Biochemist: A histidine on one of the target's helices lies against two aromatic rings of our nanobody. The target is a helix-turn-helix domain-containing protein from Schaedlerella.

Target sequence: MQALIRKAEMDYCRSVRTLSRTNSRNTLVKRCKNMVYQQLHSRITSKDLAEQLEVSQSYLSRLFVREEGMKLTNYIAHVKIEAAKKKLLYTRDSYEEIAYALGFSTQSHFGQVFKKYAGMTPGQYQKLYRN

Starting nanobody: QVQLQESGGGLVQAGGSLRLSCAASGHTYDLYAVGWFRQAPGKEREFVGAISLFDGRTSYADSVKDRFTISRDNAKNTVYLEMNNLKPEDTAVYYCAAATTPPPTYTAASPYNYWGQGTQVTVSS

Computed backbone of the complex, before any changes:
Amino acid sequence: MQALIRKAEMDYCRSVRTLSRTNSRNTLVKRCKNMVYQQLHSRITSKDLAEQLEVSQSYLSRLFVREEGMKLTNYIAHVKIEAAKKKLLYTRDSYEEIAYALGFSTQSHFGQVFKKYAGMTPGQYQKLYRN
Amino acid sequence: QVQLQESGGGLVQAGGSLRLSCAASGHTYDLYAVGWFRQAPGKEREFVGAISLFDGRTSYADSVKDRFTISRDNAKNTVYLEMNNLKPEDTAVYYCAAATTPPPTYTAASPYNYWGQGTQVTVSS
């Protein structure tokens, strides 16, 4: 009787401690952000990230906006464009090479995304900030 | 479209504290940064501080750096300006502004696409 009660108390405490230590929503978003950086070289979609995290795409998208204040798709684009800015300033890579290195299928698409999320073209950015 | 509404302004004695809120509505998840600017009568609008919604980094004008703090509540789509140790020279209309792309410099007003109507802060001696 006492040993069984003590085991039940230990199992409950272990459960509560696990839930207290693991904020699955914060951990999920943190893992998602890390995955975006780790997969920067490839085409990243919210669908692919949700599959890898074993959650629905809609759940991940809603949670990400709630926790980060930004759409996951916008976050992915900003991470890629920040990497593109560094490549434009500190390497001799062509715009085509940068586009493919960051998982864009074409230079044209890269240019459109760069302008949308940086507010200017890659050429304009390079002219303004390259030493 | 994004709409910004400031609140929390008022009259306060020198040395006092005040917290301003900038509530955003509309397509708020397209925003990159929120800045605070102020304009005293007869003076040019000046930068107070900003926060990046991308990485949470803050920056401040030298005149307010140790007295003002910017924070955010993403669930409420609200950015706060906590002002401590207020001085009469802090008297101004305070505006929040939002940008959809990274500003080349956070201190310039032109990169900010959306502006609130402003809230008056008056610091009496």

Numbering each chain sequentially, how do they meet?

Structural biologist: That histidine, H78, contacts binder Y32 in CDR1 and F54 in CDR2. F54 also rests on target M70, Y75, V79 and E82. Binder Y29 lies against target M70 and K71, while its backbone and binder D30 hydrogen-bond to target N74. The binder's own N74, in the framework, bonds to the backbone of target E67 and E68, and CDR3's T101 covers target A118 and G119. All structures and effects here come from a prediction model and its scoring of the interface, without experimental confirmation.

Biochemist: What does the binder mutant F54→N/T100→P do?

Structural biologist: The predicted effect is strongly negative. No reliable pose emerges. Small, polar asparagine probably cannot cover the largely hydrophobic patch under F54, though proline might also distort CDR3, where T100 has no lasting target contact.

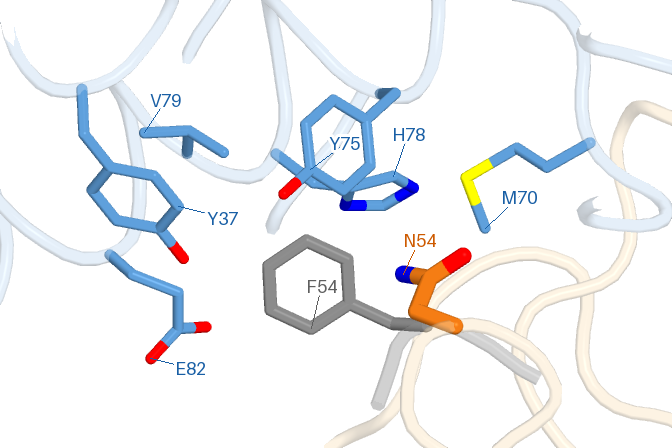
F54→N overlaid on the earlier pose near target Y75, H78 and V79, with the old side chain gray, the new one orange and target residues blue. Throughout, dashed lines are the polar contacts of just the one model drawn; some don't hold up in repeat predictions, and the text doesn't count them.

Biochemist: And Y32→W/P102→I?

Structural biologist: Predicted binding is greatly reduced, and the binder's placement becomes uncertain. Tryptophan may be too bulky against target H78, while isoleucine removes proline's backbone constraint where CDR3 skims target K85 and Y117.

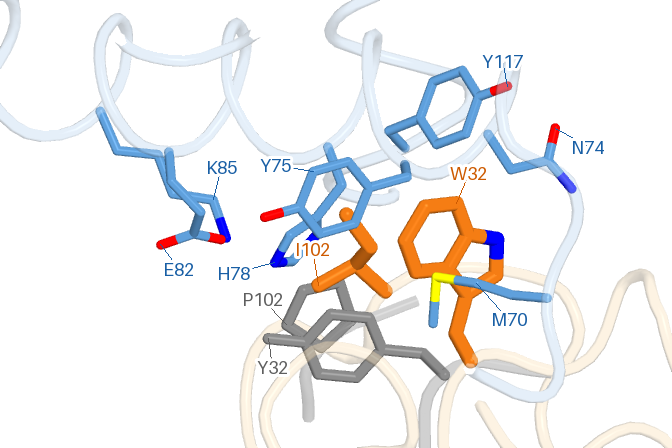
Y32→W/P102→I with target H78, E82, K85 and Y117.

Biochemist: What about L53→I/F54→K, both in CDR2?

Structural biologist: The calculation strongly disfavors it and finds no clear pose. L53 only grazes target E68 and M70, so I suspect the larger cost is putting a charge where F54's ring sits.

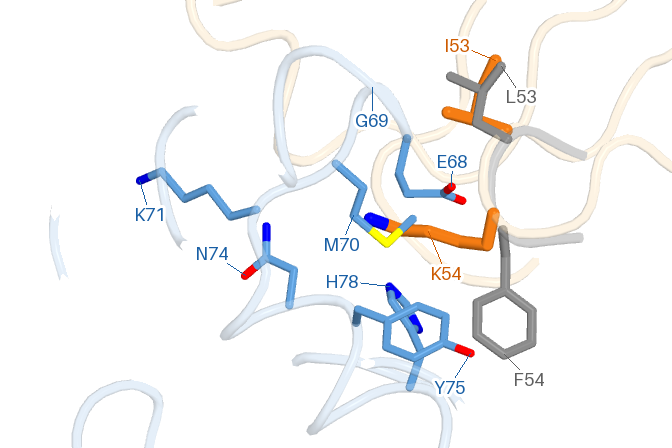
L53→I/F54→K overlaid on the earlier pose near target M70, Y75 and H78.

Biochemist: How does D30→L/L53→R fare?

Structural biologist: It is far inferior by the score, with no dependable pose. Leucine cannot supply D30's side-chain hydrogen bond to target N74, and arginine brings a long, charged group near target M70. Either could be responsible.

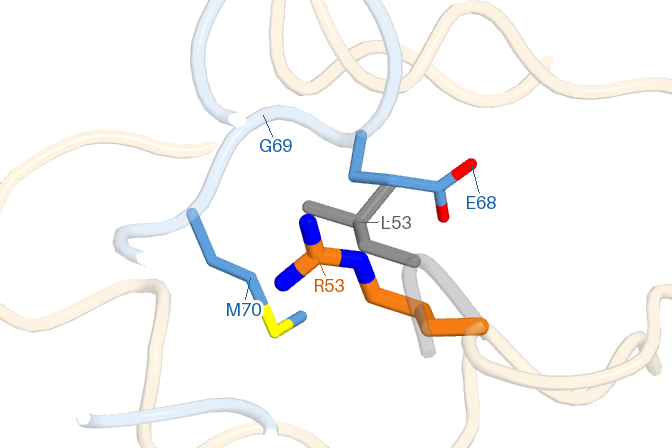
L53→R beside target E68, G69 and M70.

Biochemist: And L53→V/F54→L, which keeps both positions hydrophobic?

Structural biologist: Predicted binding falls sharply, and the complex is poorly defined. Leucine lacks the broad, flat face that F54 offers target Y75 and H78, so hydrophobicity alone may be insufficient, although the shorter valine could contribute.

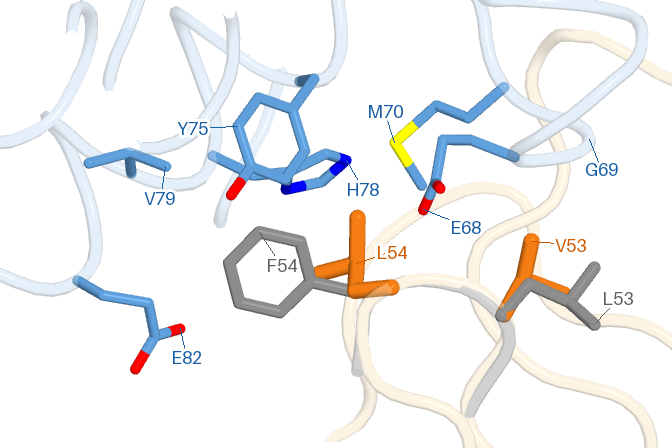
L53→V/F54→L overlaid on the earlier pose near target M70, Y75 and H78.

Biochemist: What happens with Y29→W/F54→M?

Structural biologist: The predicted effect is very negative, leaving no trustworthy arrangement. Tryptophan may crowd Y29's spot on target M70 and K71, while flexible methionine may substitute poorly for a rigid ring.

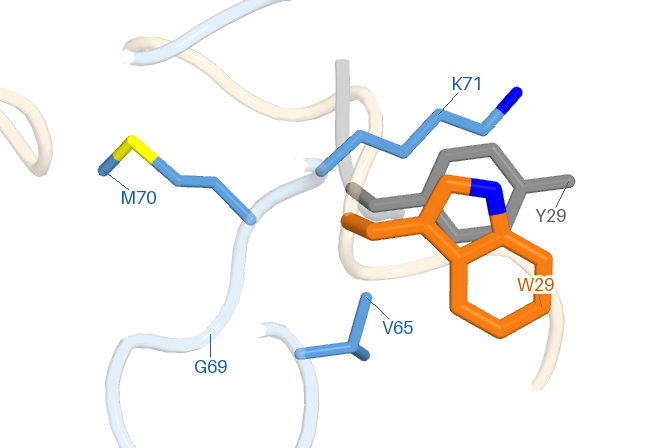
Y29→W among target V65, G69, M70 and K71.

Biochemist: And Y32→S/F54→K?

Structural biologist: That mutant is heavily disfavored by the calculation. Both rings that contact target H78 disappear, which plausibly explains why the model cannot place the binder with confidence.

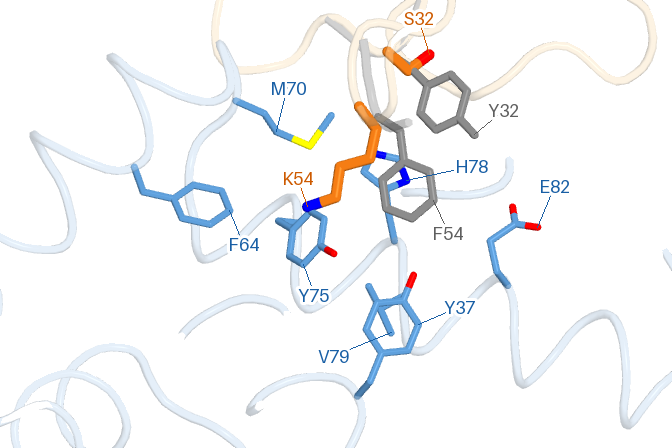
Y32→S/F54→K overlaid on the earlier pose near target Y75, H78 and E82.

Biochemist: Suppose both become leucine, Y32→L/F54→L?

Structural biologist: Predicted binding is again much reduced, and the pose is unresolved. Nonpolar replacements fail here as polar ones do, suggesting that the surface around target H78 prefers aromatic shape.

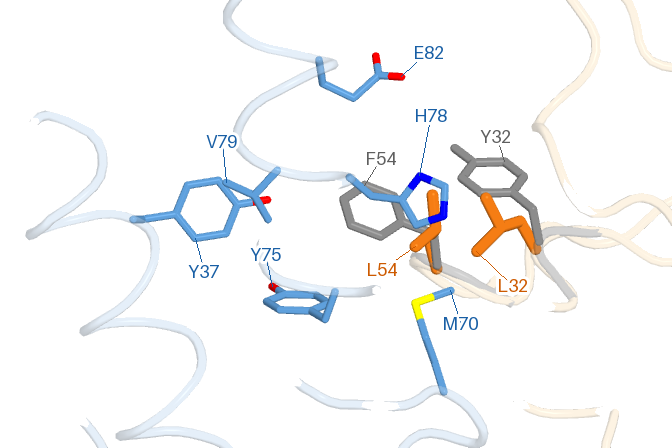
Y32→L/F54→L overlaid on the earlier pose near target Y75, H78 and V79.

Biochemist: What of D30→E/F54→L?

Structural biologist: By the score it is far inferior, without a settled pose. Glutamate keeps the charge, but its extra length may misalign the bond to target N74. F54→L now recurs in three poor mutants, which casts suspicion on it without isolating it.

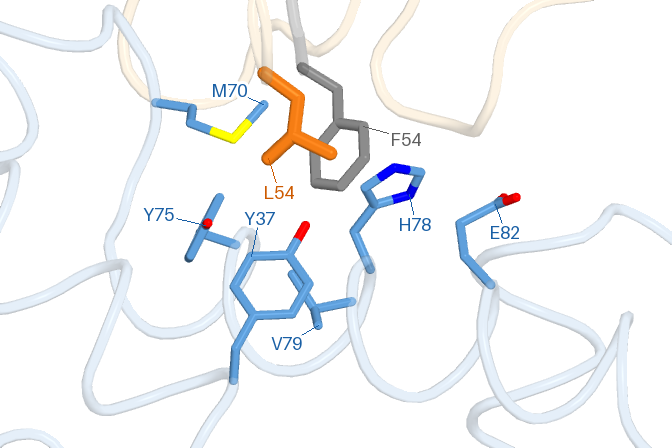
F54→L with target M70, Y75, H78 and V79.

Biochemist: And Y29→I/F54→P?

Structural biologist: The calculation disfavors it strongly and offers no credible placement. Aromatic contacts with target K71 and Y75 are removed together, and proline may also bend CDR2.

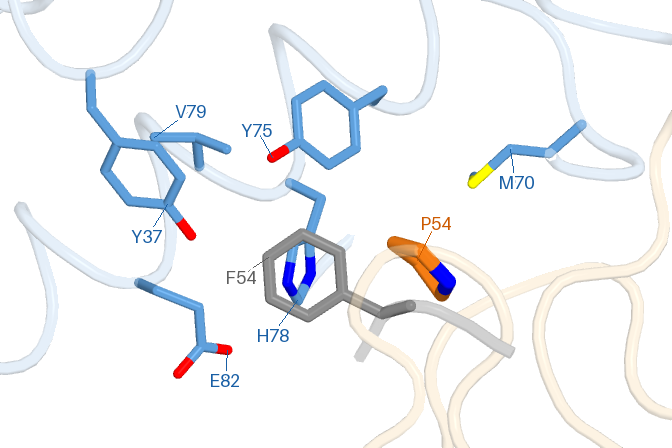
F54→P with target Y75, H78, V79 and E82.

Biochemist: How about F54→G/P104→W?

Structural biologist: Predicted binding drops steeply, with the pose in doubt. Glycine leaves nothing to fill F54's place. P104 only brushes target Y129, and a large ring there apparently cannot compensate.

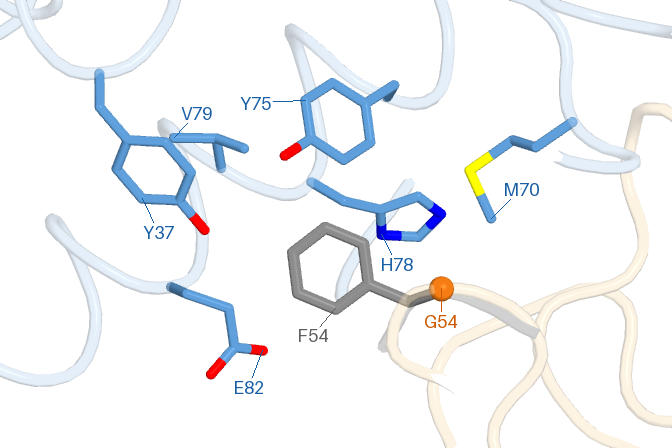
F54→G overlaid on the earlier pose near target Y75, H78 and V79.

Biochemist: What does T28→S/D30→Y do in CDR1?

Structural biologist: Its predicted effect is negative, though less severe. The placement is still unreliable. T28 hardly reaches target G69, so disturbing D30's bond to target N74 with a bulky ring seems the likelier cause. The starting sequence remains the working design.

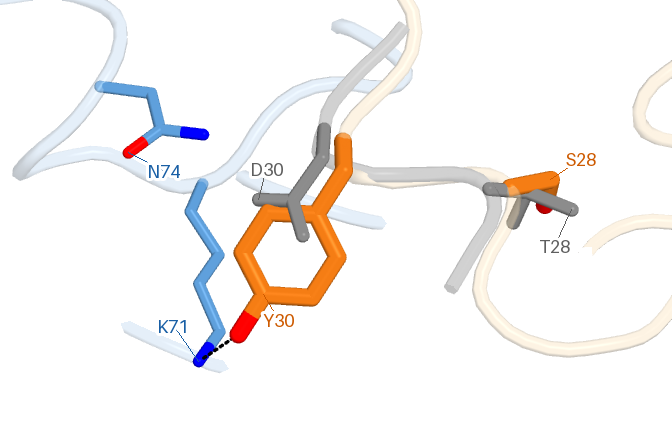
T28→S/D30→Y with target K71 and N74.

Biochemist: And L31→V/P102→S?

Structural biologist: Predicted binding is greatly improved, and this becomes the working design. V31, like the leucine, just grazes target M70. But where P102 only skimmed the surface, S102 hydrogen-bonds to target K85 and the backbone of target Y117, including a backbone-to-backbone bond. Serine has a hydroxyl and a backbone NH, both absent from proline, so it is the likelier contributor, though the mutations come together. Binder Y29 also settles against target V65, and binder P104 against target Y129.

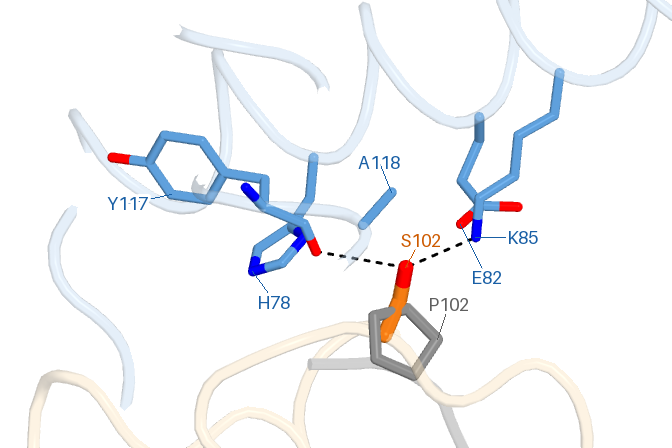
P102→S with target E82, K85, Y117 and A118.

Biochemist: From there, what does T28→I/T107→S do?

Structural biologist: The calculation favors it, so both mutations join the working design. The contacts do not explain why. I28 remains at the fringe of target G69, neither residue at CDR3 position 107 holds a target contact, and binder N74 stops resting against target E68.

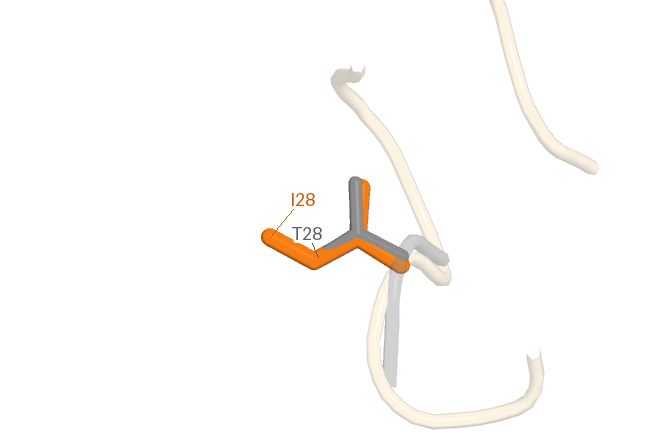
T28→I, with no target residue close enough to be drawn.

Biochemist: And I28→Y/Y32→T?

Structural biologist: It is far inferior to the working design by the score and is dropped. No convincing pose remains. Threonine is probably too short to replace Y32 against target H78, although added bulk near target G69 could also matter.

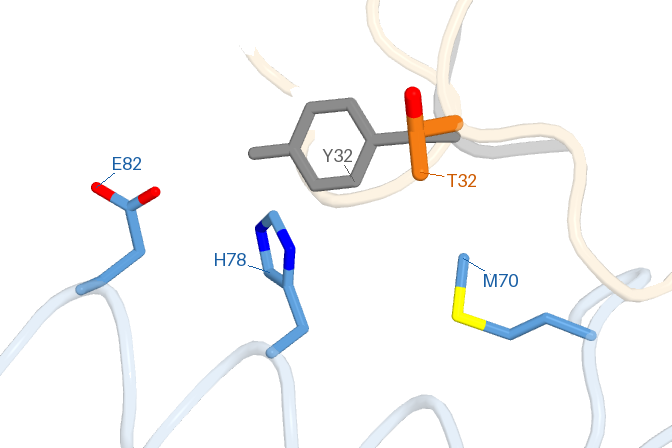
Y32→T with target M70, H78 and E82.

Biochemist: What about L53→F/A99→T?

Structural biologist: The predicted effect is positive, and both mutations are kept. F53 lightly touches target G69 as well as the E68 and M70 that leucine reached. CDR3 position 99 makes no stable target contact either way, and binder N74 loses its packing against target G69. These small shifts leave the gain unexplained.

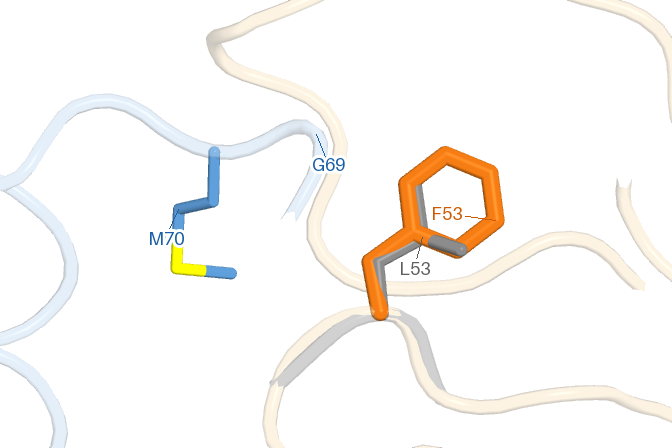
L53→F beside target G69 and M70.

Biochemist: Which design is best overall?

Structural biologist: The one carrying T28→I/L31→V/L53→F/A99→T/P102→S/T107→S, with a confidently modelled interface and predicted binding far above the start.

Final sequence: QVQLQESGGGLVQAGGSLRLSCAASGHIYDVYAVGWFRQAPGKEREFVGAISFFDGRTSYADSVKDRFTISRDNAKNTVYLEMNNLKPEDTAVYYCAATTTSPPTYSAASPYNYWGQGTQVTVSS

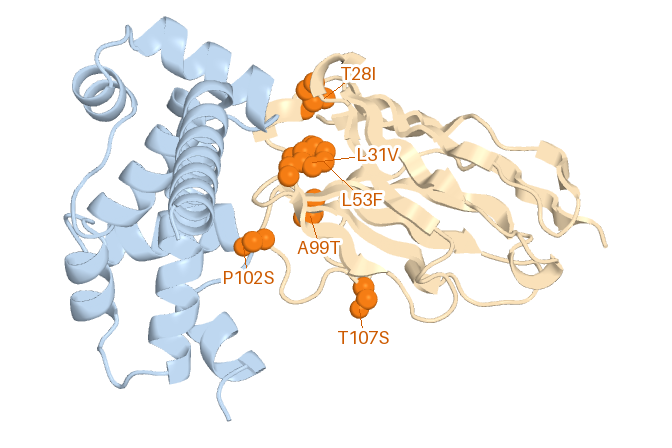
The whole final complex, with the target pale blue, the binder pale orange and side chains that differ from the start as orange spheres.

Biochemist: So what does this target want from a binder?

Structural biologist: The predictions favor an aromatic center, with binder F54 against target Y75, H78, V79 and E82, and binder Y32 sharing H78. Beside it, they favor tyrosine at binder 29, lying on target V65, G69 and K71 and bonding through its backbone. The short acid at binder 30 bonds to target N74 and, in the final design, forms a salt bridge with target K71. Framework R72 and N74 bond to the backbone of target E68 and E67, respectively.

In CDR3, they favor a small hydrogen-bonding residue at 102, where serine reaches target E82, K85 and the Y117 backbone. On either side, binder T101 covers target Y117 to G119, and binder P104 meets target Y129. Peripheral binder positions 28, 31 and 53 accept hydrophobic isoleucine, valine and phenylalanine, respectively.

Every mutant is a pair, so individual effects remain inferences. Still, the predictions argue against replacing binder Y29 or D30, enlarging or shrinking Y32, or trading F54's ring for an aliphatic, polar or charged side chain.